Researcher: What kind of surface does the binder cover on this target, the NIF system FeS cluster assembly NifU N-terminal domain-containing protein from Chloroflexota?

Modeller: A mixed one, built mostly from helices and loops. Aromatic side chains make much of it greasy, cysteines sit in two of the loops, and positive and negative charges lie around the greasy parts. The binder is a small helical protein of 94 residues, and its second and third helices do most of the covering. The structures and the binding outcomes here are all computed from predictions; nothing has been measured.

Researcher: These are the two chains, each numbered from its first residue.
Target: MTDISEEYFSNIYKDVIMDHFRNPRNGEAIDEYDYCREETNPFCGDKISFKIKLSPERVIINVSAVAEGCTVIKAASSLLSVFIEQSSIDELPGKIEKFEQFLKNNDESVGYPELGELSELGIVRQHPVRLKCVLLPVRALNNIINQS
Starting binder: DLKLLKKYAKKLKENYDKLYEIISEVFPDFASDFKHYYNLLKNVDEDDEDLLEEIIKMMIQYIVFIYKKYPDEFLEHLGGSKFIMDIVKKFPNQ

Predicted starting complex, target first:
């Protein structure tokens, strides 16, 4: 238990996760957007608001990801905002599905190089309560996908 | 044991303010995480044994982690709490 606890804290507070928690990317609201989705976890109070502005070519040119709650939801929302920036919204379902596969898969031999720094969130896969912190912004993006 | 988990849940809620105070002092980045688990503990269906156990385990891990990293500050704030001292004795750094 103690070794597992030390590994958990060492992994969840890696430099990438703490950087995105302390310096969230796209953390300011934007006035112009084509899609907006807010999701709340009523049991813990975590909240995420995504706003996405598209170009006429359907490229995501501006993202707002305003998160409230724990370190994990703030870092995950920041990382996801960077992950989707400058992508076609038509590619977004495939990109989000790949991240969901990554979160579900505990097989360390499977690589997910397309995820880049987003893969640092893999530390939550063995921690169901923390996984919920990552899945809330994913749910917001899936609901935006369904609207688009 | 669900009865034991409910006892821990009650005691953790009773000790939350002192725990939050020390976490905010020595690990301010952890404060929002500990509050997150406290909110879950308040709202969980206590008959959901698996979820209750997971929440309690996470809160205990924060308590043990702070004891290991900041034992003097921990003992100053929490050394008078039998429940908290029993936690760090029962879950040693192994």
């Amino acid at each position: 238990m103690t070794d597992i606890s030390e590994e958990y804290f060492s992994n969840i507070y890696k430099d990438v996760i703490m950087d995105h928690f302390r310096n969230p990317r796209n953390g300011e609201a934007i006035d112009e957007y084509d899609y907006c989705r807010e999701e709340t976890n009523p049991f813990c109070g975590d909240k995420i608001s995504f706003k996405i502005k598209l170009s006429p070519e359907r490229v995501i040119i501006n993202v707002s990801a305003v998160a409230e709650g724990c370190t994990v939801i703030k870092a995950a929302s920041s990382l996801l905002s960077v992950f989707i920036e400058q992508s076609s919204i038509d590619e977004l379902p495939g990109k989000i599905e790949k991240f969901e596969q990554f979160l579900k898969n505990n097989d360390e031999s499977v690589g997910y190089p397309e995820l880049g720094e987003l893969s640092e969130l893999g530390i939550v896969r063995q921690h169901p309560v923390r996984l919920k912190c990552v899945l809330l912004p994913v749910r917001a993006l899936n609901n935006i996908i369904n609207q688009s | 044991d669900l009865k034991l988990l409910k006892k821990y849940a009650k005691k953790l809620k009773e000790n939350y303010d002192k725990l939050y105070e020390i976490i905010s002092e020595v690990f301010p980045d952890f404060a929002s995480d500990f509050k997150h688990y406290y909110n879950l503990l308040k709202n969980v269906d206590e008959d959901d044994e698996d979820l209750l156990e997971e929440i309690i385990k996470m809160m205990i891990q924060y308590i043990v982690f702070i004891y290991k990293k900041y034992p003097d500050e921990f003992l100053e704030h929490l050394g008078g709490s039998k429940f908290i001292m029993d936690i760090v004795k029962k879950f040693p750094n192994q």
The starting binder is the first running best. One candidate carries two replacements on helix 3, E54D and Q61H. What do the old residues touch?

Modeller: The binder's E54 rests against the target's V129, and Q61 lies against the target's F9. With both replaced, predicted binding is unchanged, so the starting binder remains the running best. D54 has no lasting contact, and H61 only grazes I4, S5 and F9. Elsewhere, the binder's K68 gains a salt bridge with the target's D3. That new charge pair may offset the weaker contacts, though the pair of replacements can't be separated.

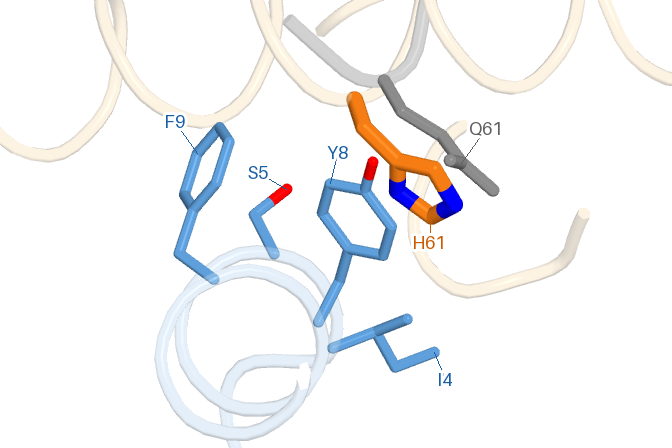
Q61H on the binder, near the target's I4, S5, Y8 and F9, with the old side chain in gray, the new one in orange and the target's residues in blue. These views use one predicted model apiece and draw its polar contacts as dashes; only those that persist from model to model count as bonds in the text.

Researcher: What about N43D on helix 2 together with L51E on helix 3?

Modeller: The side chain of N43 hydrogen-bonds to the backbone of the target's F43 and also lies against that residue. L51 makes only light contact with V129 and K132. Computed binding goes down for this candidate, and the running best stays as it was. The model places the complex too uncertainly to read new contacts. Both replacements put an acid where a neutral side chain sat, which may be the problem, but the result doesn't say which one matters more.

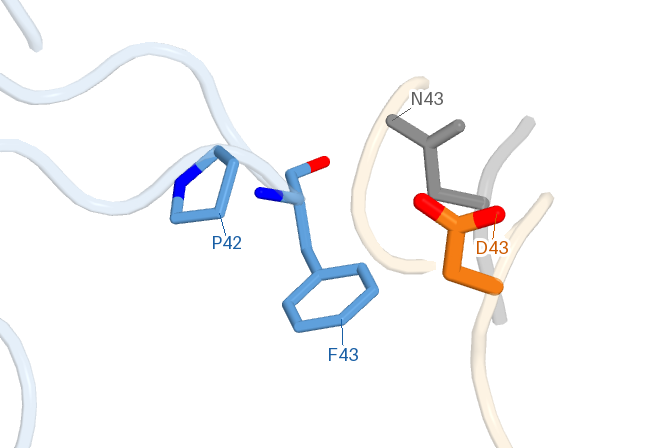
N43D on the binder, beside the target's P42 and F43.

Researcher: Next, F30V on helix 2 with E54S on helix 3. F30 leans on the target's Y13, and E54 on V129.

Modeller: Predicted affinity is about the same, so neither replacement is carried forward. V30 still reaches Y13, while S54 has only a slight touch on V129. A smaller greasy residue seems to be enough at position 30, and the contact at 54 may contribute little.

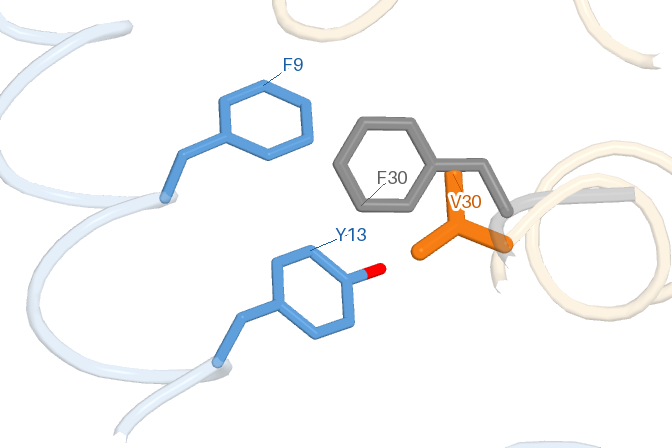
F30V on the binder, with the target's F9 and Y13.

Researcher: Now a single replacement in the middle of helix 3, M58E. What does the methionine do?

Modeller: M58 sits against the target's Y8, with R130 nearby. Swapping it for glutamate improves predicted binding by a large margin, and this candidate becomes the running best. E58 now lies against V129 and forms a salt bridge with R130. The likely reason is charge: an acid suits a spot beside an arginine. The surroundings shift too. S32 gains contact with F21, Y62 with Y13 and F65 with S10, while Y62 gives up its hydrogen bond to R130.

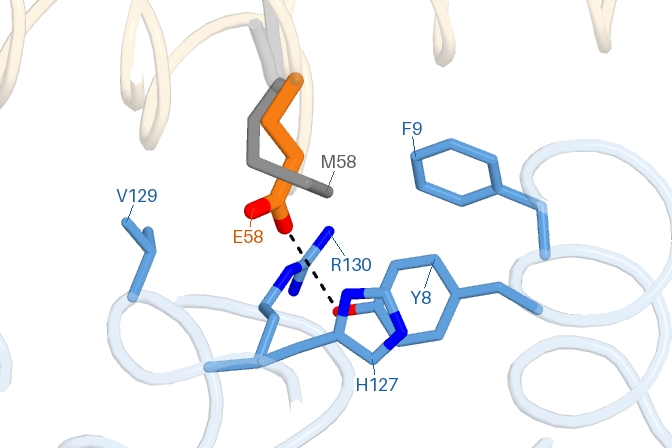
M58E on the binder, with the target's Y8, F9, H127, V129 and R130.

Researcher: With E58 in place, consider V44K, in the loop after helix 2, plus E54G. V44 packs against the target's F43, and E54 still rests on V129.

Modeller: Predicted binding is reduced, and the running best keeps V44 and E54. K44 and G54 only skim their old partners, and the contacts S32, Y62 and F65 had gained with F21, Y13 and S10 disappear. Trading a greasy side chain for a charged one beside F43 may hurt, but glycine could also loosen the helix, and this candidate can't tell the two apart.

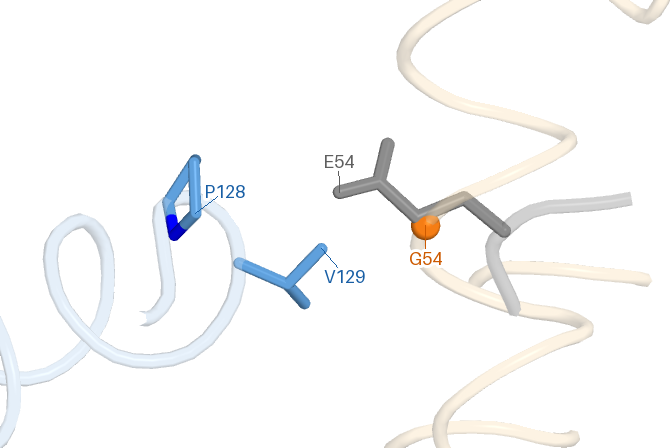
E54G on the binder, with the target's P128 and V129.

Researcher: F65, also on helix 3, touches the target's E6, F9, S10 and Y13. What does F65L do alone?

Modeller: Computed binding goes down sharply, so F65 stays. L65 meets only Y8 and F9, the binder's pose shifts, and K68 loses a salt bridge with E6. Leucine is still greasy, so the likely loss is the aromatic ring and the broad contact it gave.

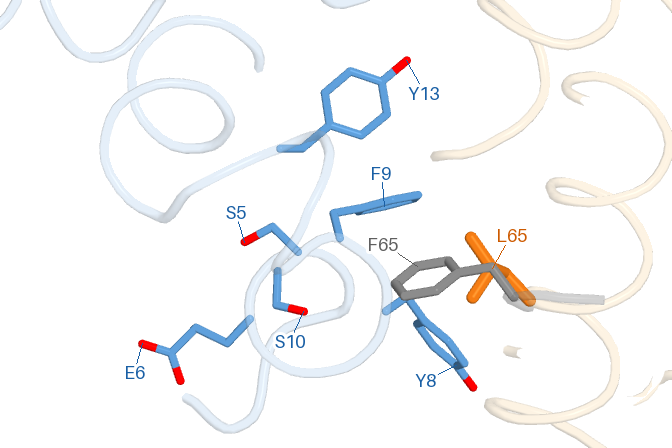
F65L on the binder, with the target's S5, E6, Y8, F9, S10 and Y13.

Researcher: And the same F65L combined with S32G on helix 2, where S32 lies against F21?

Modeller: This candidate is also predicted to bind less well than the running best, which stands. The drop is plain, though not as large as for F65L alone. L65 keeps only F9, G32 brushes G69 and C70, and D29 loses its contact with M18. Again the missing ring at 65 is the probable cause. The contacts don't explain why the loss is smaller with glycine at 32.

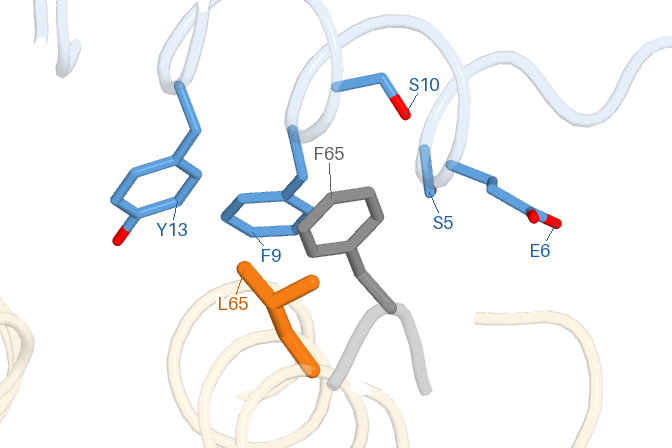
F65L on the binder, in the candidate that also carries S32G, with the target's S5, E6, F9, S10 and Y13.

Researcher: Suppose E58 becomes the neutral E58Q, with V44E added in the loop. E58 holds its salt bridge to R130, and V44 its packing on F43.

Modeller: Predicted affinity decreases, and neither replacement is kept. Q58 still hydrogen-bonds to R130, but without a charge. E44 stays against F43 and even gains a salt bridge with K132, so a new charge pair doesn't rescue the candidate. Losing the negative charge at 58 is a reasonable suspect, though V44E may share the blame.

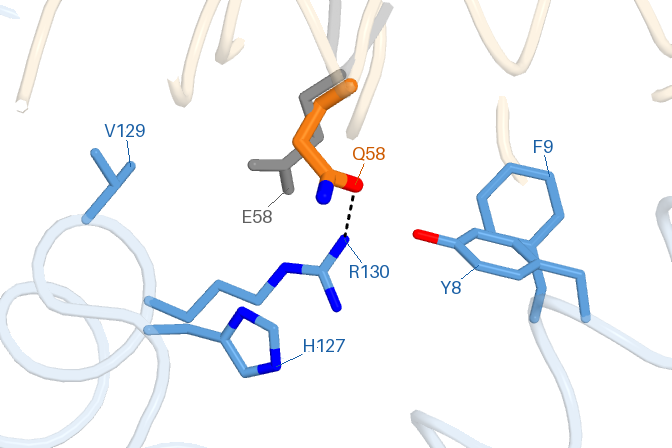
E58Q on the binder, with the target's Y8, F9, H127, V129 and R130.

Researcher: D33 on helix 2 looks busy. What happens with D33Y plus Q61N?

Modeller: D33 hydrogen-bonds to Y13, to T71 and to the backbone of T71, and it forms a salt bridge with R130. Q61 has only a faint contact with F9. The candidate is predicted to be far worse, so the running best is untouched. No reliable placement comes out of the model, so new contacts can't be described. Tyrosine is bulkier and has no negative charge to pair with R130, which probably matters most, given that Q61H came in a candidate that held level.

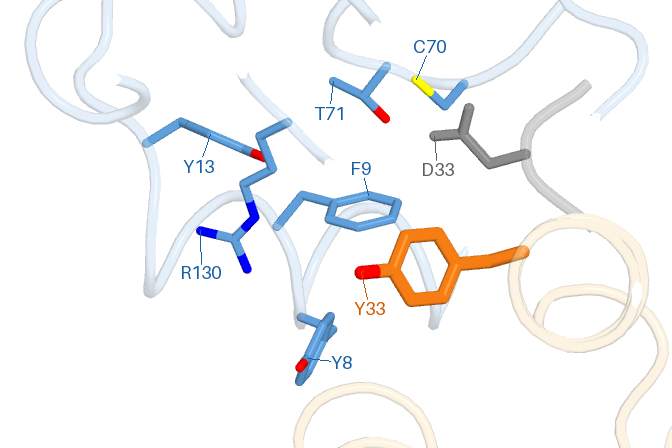
D33Y on the binder, with the target's Y8, F9, Y13, C70, T71 and R130.

Researcher: Then Q61S alone, replacing that lightly placed glutamine?

Modeller: Predicted binding is unchanged, and Q61 remains. S61 packs against I4 and F9. D29 gains F21 and D33 gains packing on Y13, while S32 loses F21 and Y37 loses its hydrogen bond to R130. These small gains and losses may simply cancel.

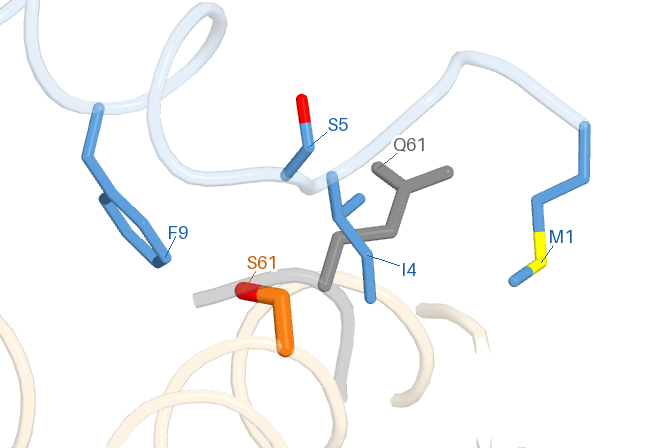
Q61S on the binder, with the target's M1, I4, S5 and F9.

Researcher: Back on helix 2, H36R comes with N43Q. H36 sits against the target's C44 and C70, and N43 still holds the backbone of F43.

Modeller: Predicted binding is much reduced, and both old residues stay. The predicted complex is again too uncertain to show where the new side chains go. Both are longer than the ones they replace, so they may not fit a closely packed spot. Which of them does the damage is unknown.

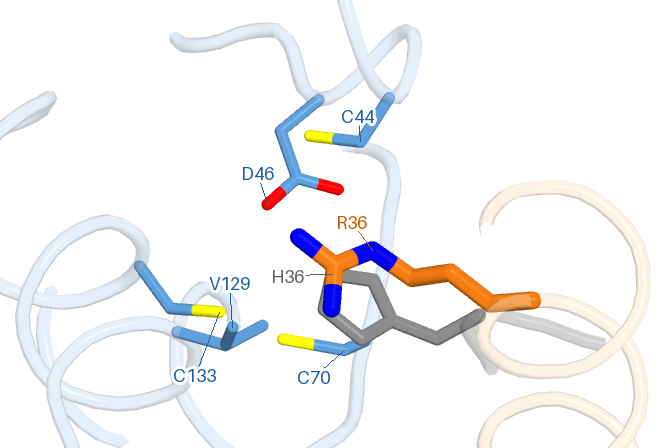
H36R on the binder, with the target's C44, D46, C70, V129 and C133.

Researcher: Helix 3 again: Q61L with F65Y. Q61 barely meets F9, while F65 covers E6, F9, S10 and Y13.

Modeller: Predicted binding is improved, and the candidate with L61 and Y65 becomes the running best. L61 packs on M1 and S5, and Y65 keeps F9, S10 and Y13. Leucine probably adds greasy contact where glutamine offered little, and tyrosine preserves the ring that F65L removed. The two were only tried together, so the gain belongs to the pair.

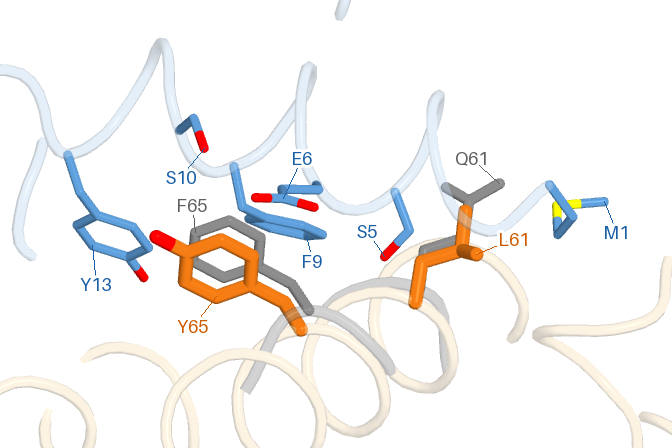
Q61L and F65Y on the binder, with the target's M1, S5, E6, F9, S10 and Y13.

Researcher: On that background, does F30L alter anything? F30 still leans on Y13.

Modeller: Computed binding stays level, so F30 is retained. L30 packs on Y13 as well. D33 picks up T71 and H36 picks up C133, while Y65 loses Y13 and Y37 loses its hydrogen bond to R130. As with valine, a greasy side chain of another size seems to serve here.

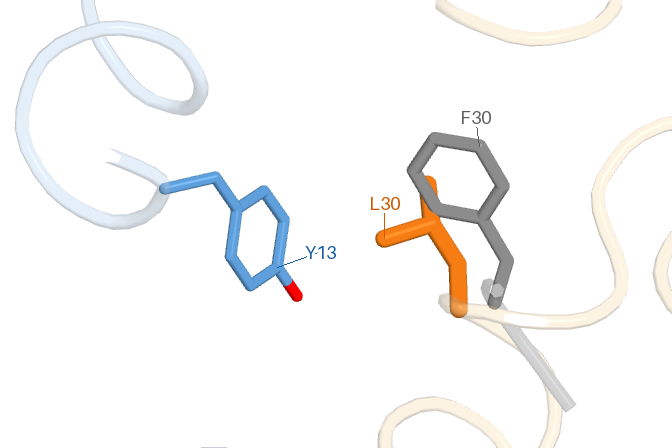
F30L on the binder, with the target's Y13.

Researcher: What about Y62H on helix 3 and E76K on helix 4? Y62 packs on F9 and Y13, but E76 has no lasting contact with the target.

Modeller: Predicted affinity increases, and both replacements are carried into the new running best. H62 still packs on F9 and Y13 and adds a hydrogen bond to Y13, a plausible source of the gain. K76 touches nothing steadily either, so the contacts give it no clear role, but it can't be ruled out.

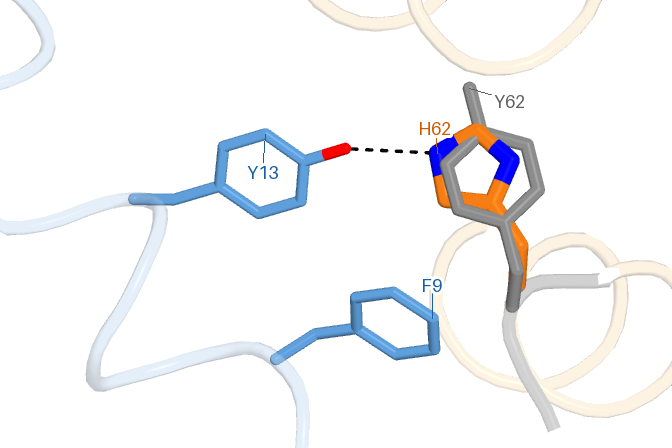
Y62H on the binder, with the target's F9 and Y13.

Researcher: And D29E with F30L, both on helix 2? D29 packs on M18 and has a salt bridge with R22; F30 is on Y13.

Modeller: Predicted binding is reduced, and D29 and F30 remain. E29 keeps the salt bridge but loses M18, while L30 still packs on Y13. F30L alone held level on the previous running best, so suspicion falls on D29E: the longer acid may fit less well, even with its charge intact.

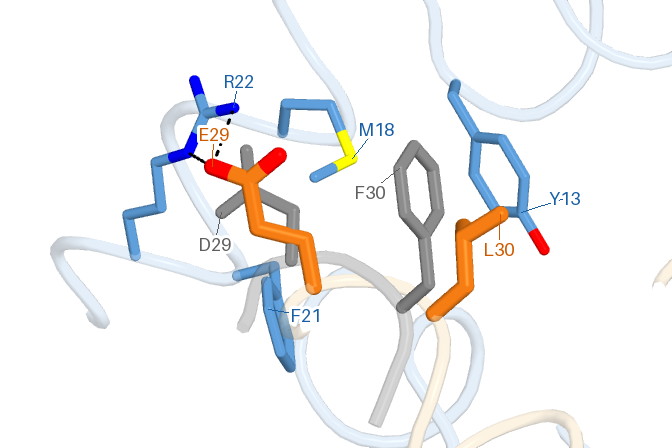
D29E and F30L on the binder, with the target's Y13, M18, F21 and R22.

Researcher: So which design is the overall best?

Modeller: The one carrying M58E, Q61L, F65Y, Y62H and E76K. Its predicted binding is far better than the starting binder's.
Final binder: DLKLLKKYAKKLKENYDKLYEIISEVFPDFASDFKHYYNLLKNVDEDDEDLLEEIIKEMILHIVYIYKKYPDEFLKHLGGSKFIMDIVKKFPNQ

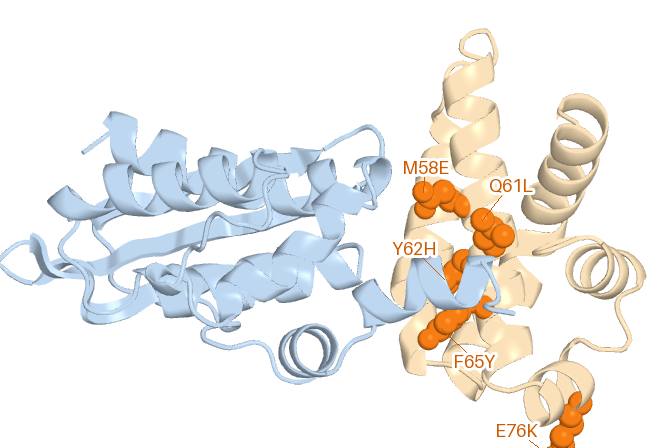
The whole final complex, with the target in pale blue, the binder in pale orange and the side chains that differ from the start as orange spheres.

Researcher: What does this target want from a binder?

Modeller: The predictions favor an acid at 33, placed for R130 and T71, and a short acid at 29 for R22. They also favor glutamate at 58. In the final model it meets Y8 rather than R130, so its exact role is less certain than its benefit. Position 65 wants an aromatic ring against F9 and Y13, and leucine does poorly there. Histidine at 62 and leucine at 61 look favorable, but each gained alongside another replacement. Position 30 needs only something greasy against Y13.

Near the cysteine loops, the safest course is to keep H36 and N43, and to keep V44 greasy against F43. Replacements at all three came only in losing pairs, so the individual blame is unsettled. Position 54 seems more forgiving, since aspartate and serine both appeared in candidates that held level. The things to avoid are losing the acid at 33, losing the ring at 65, and assuming that any new salt bridge will pay for lost packing.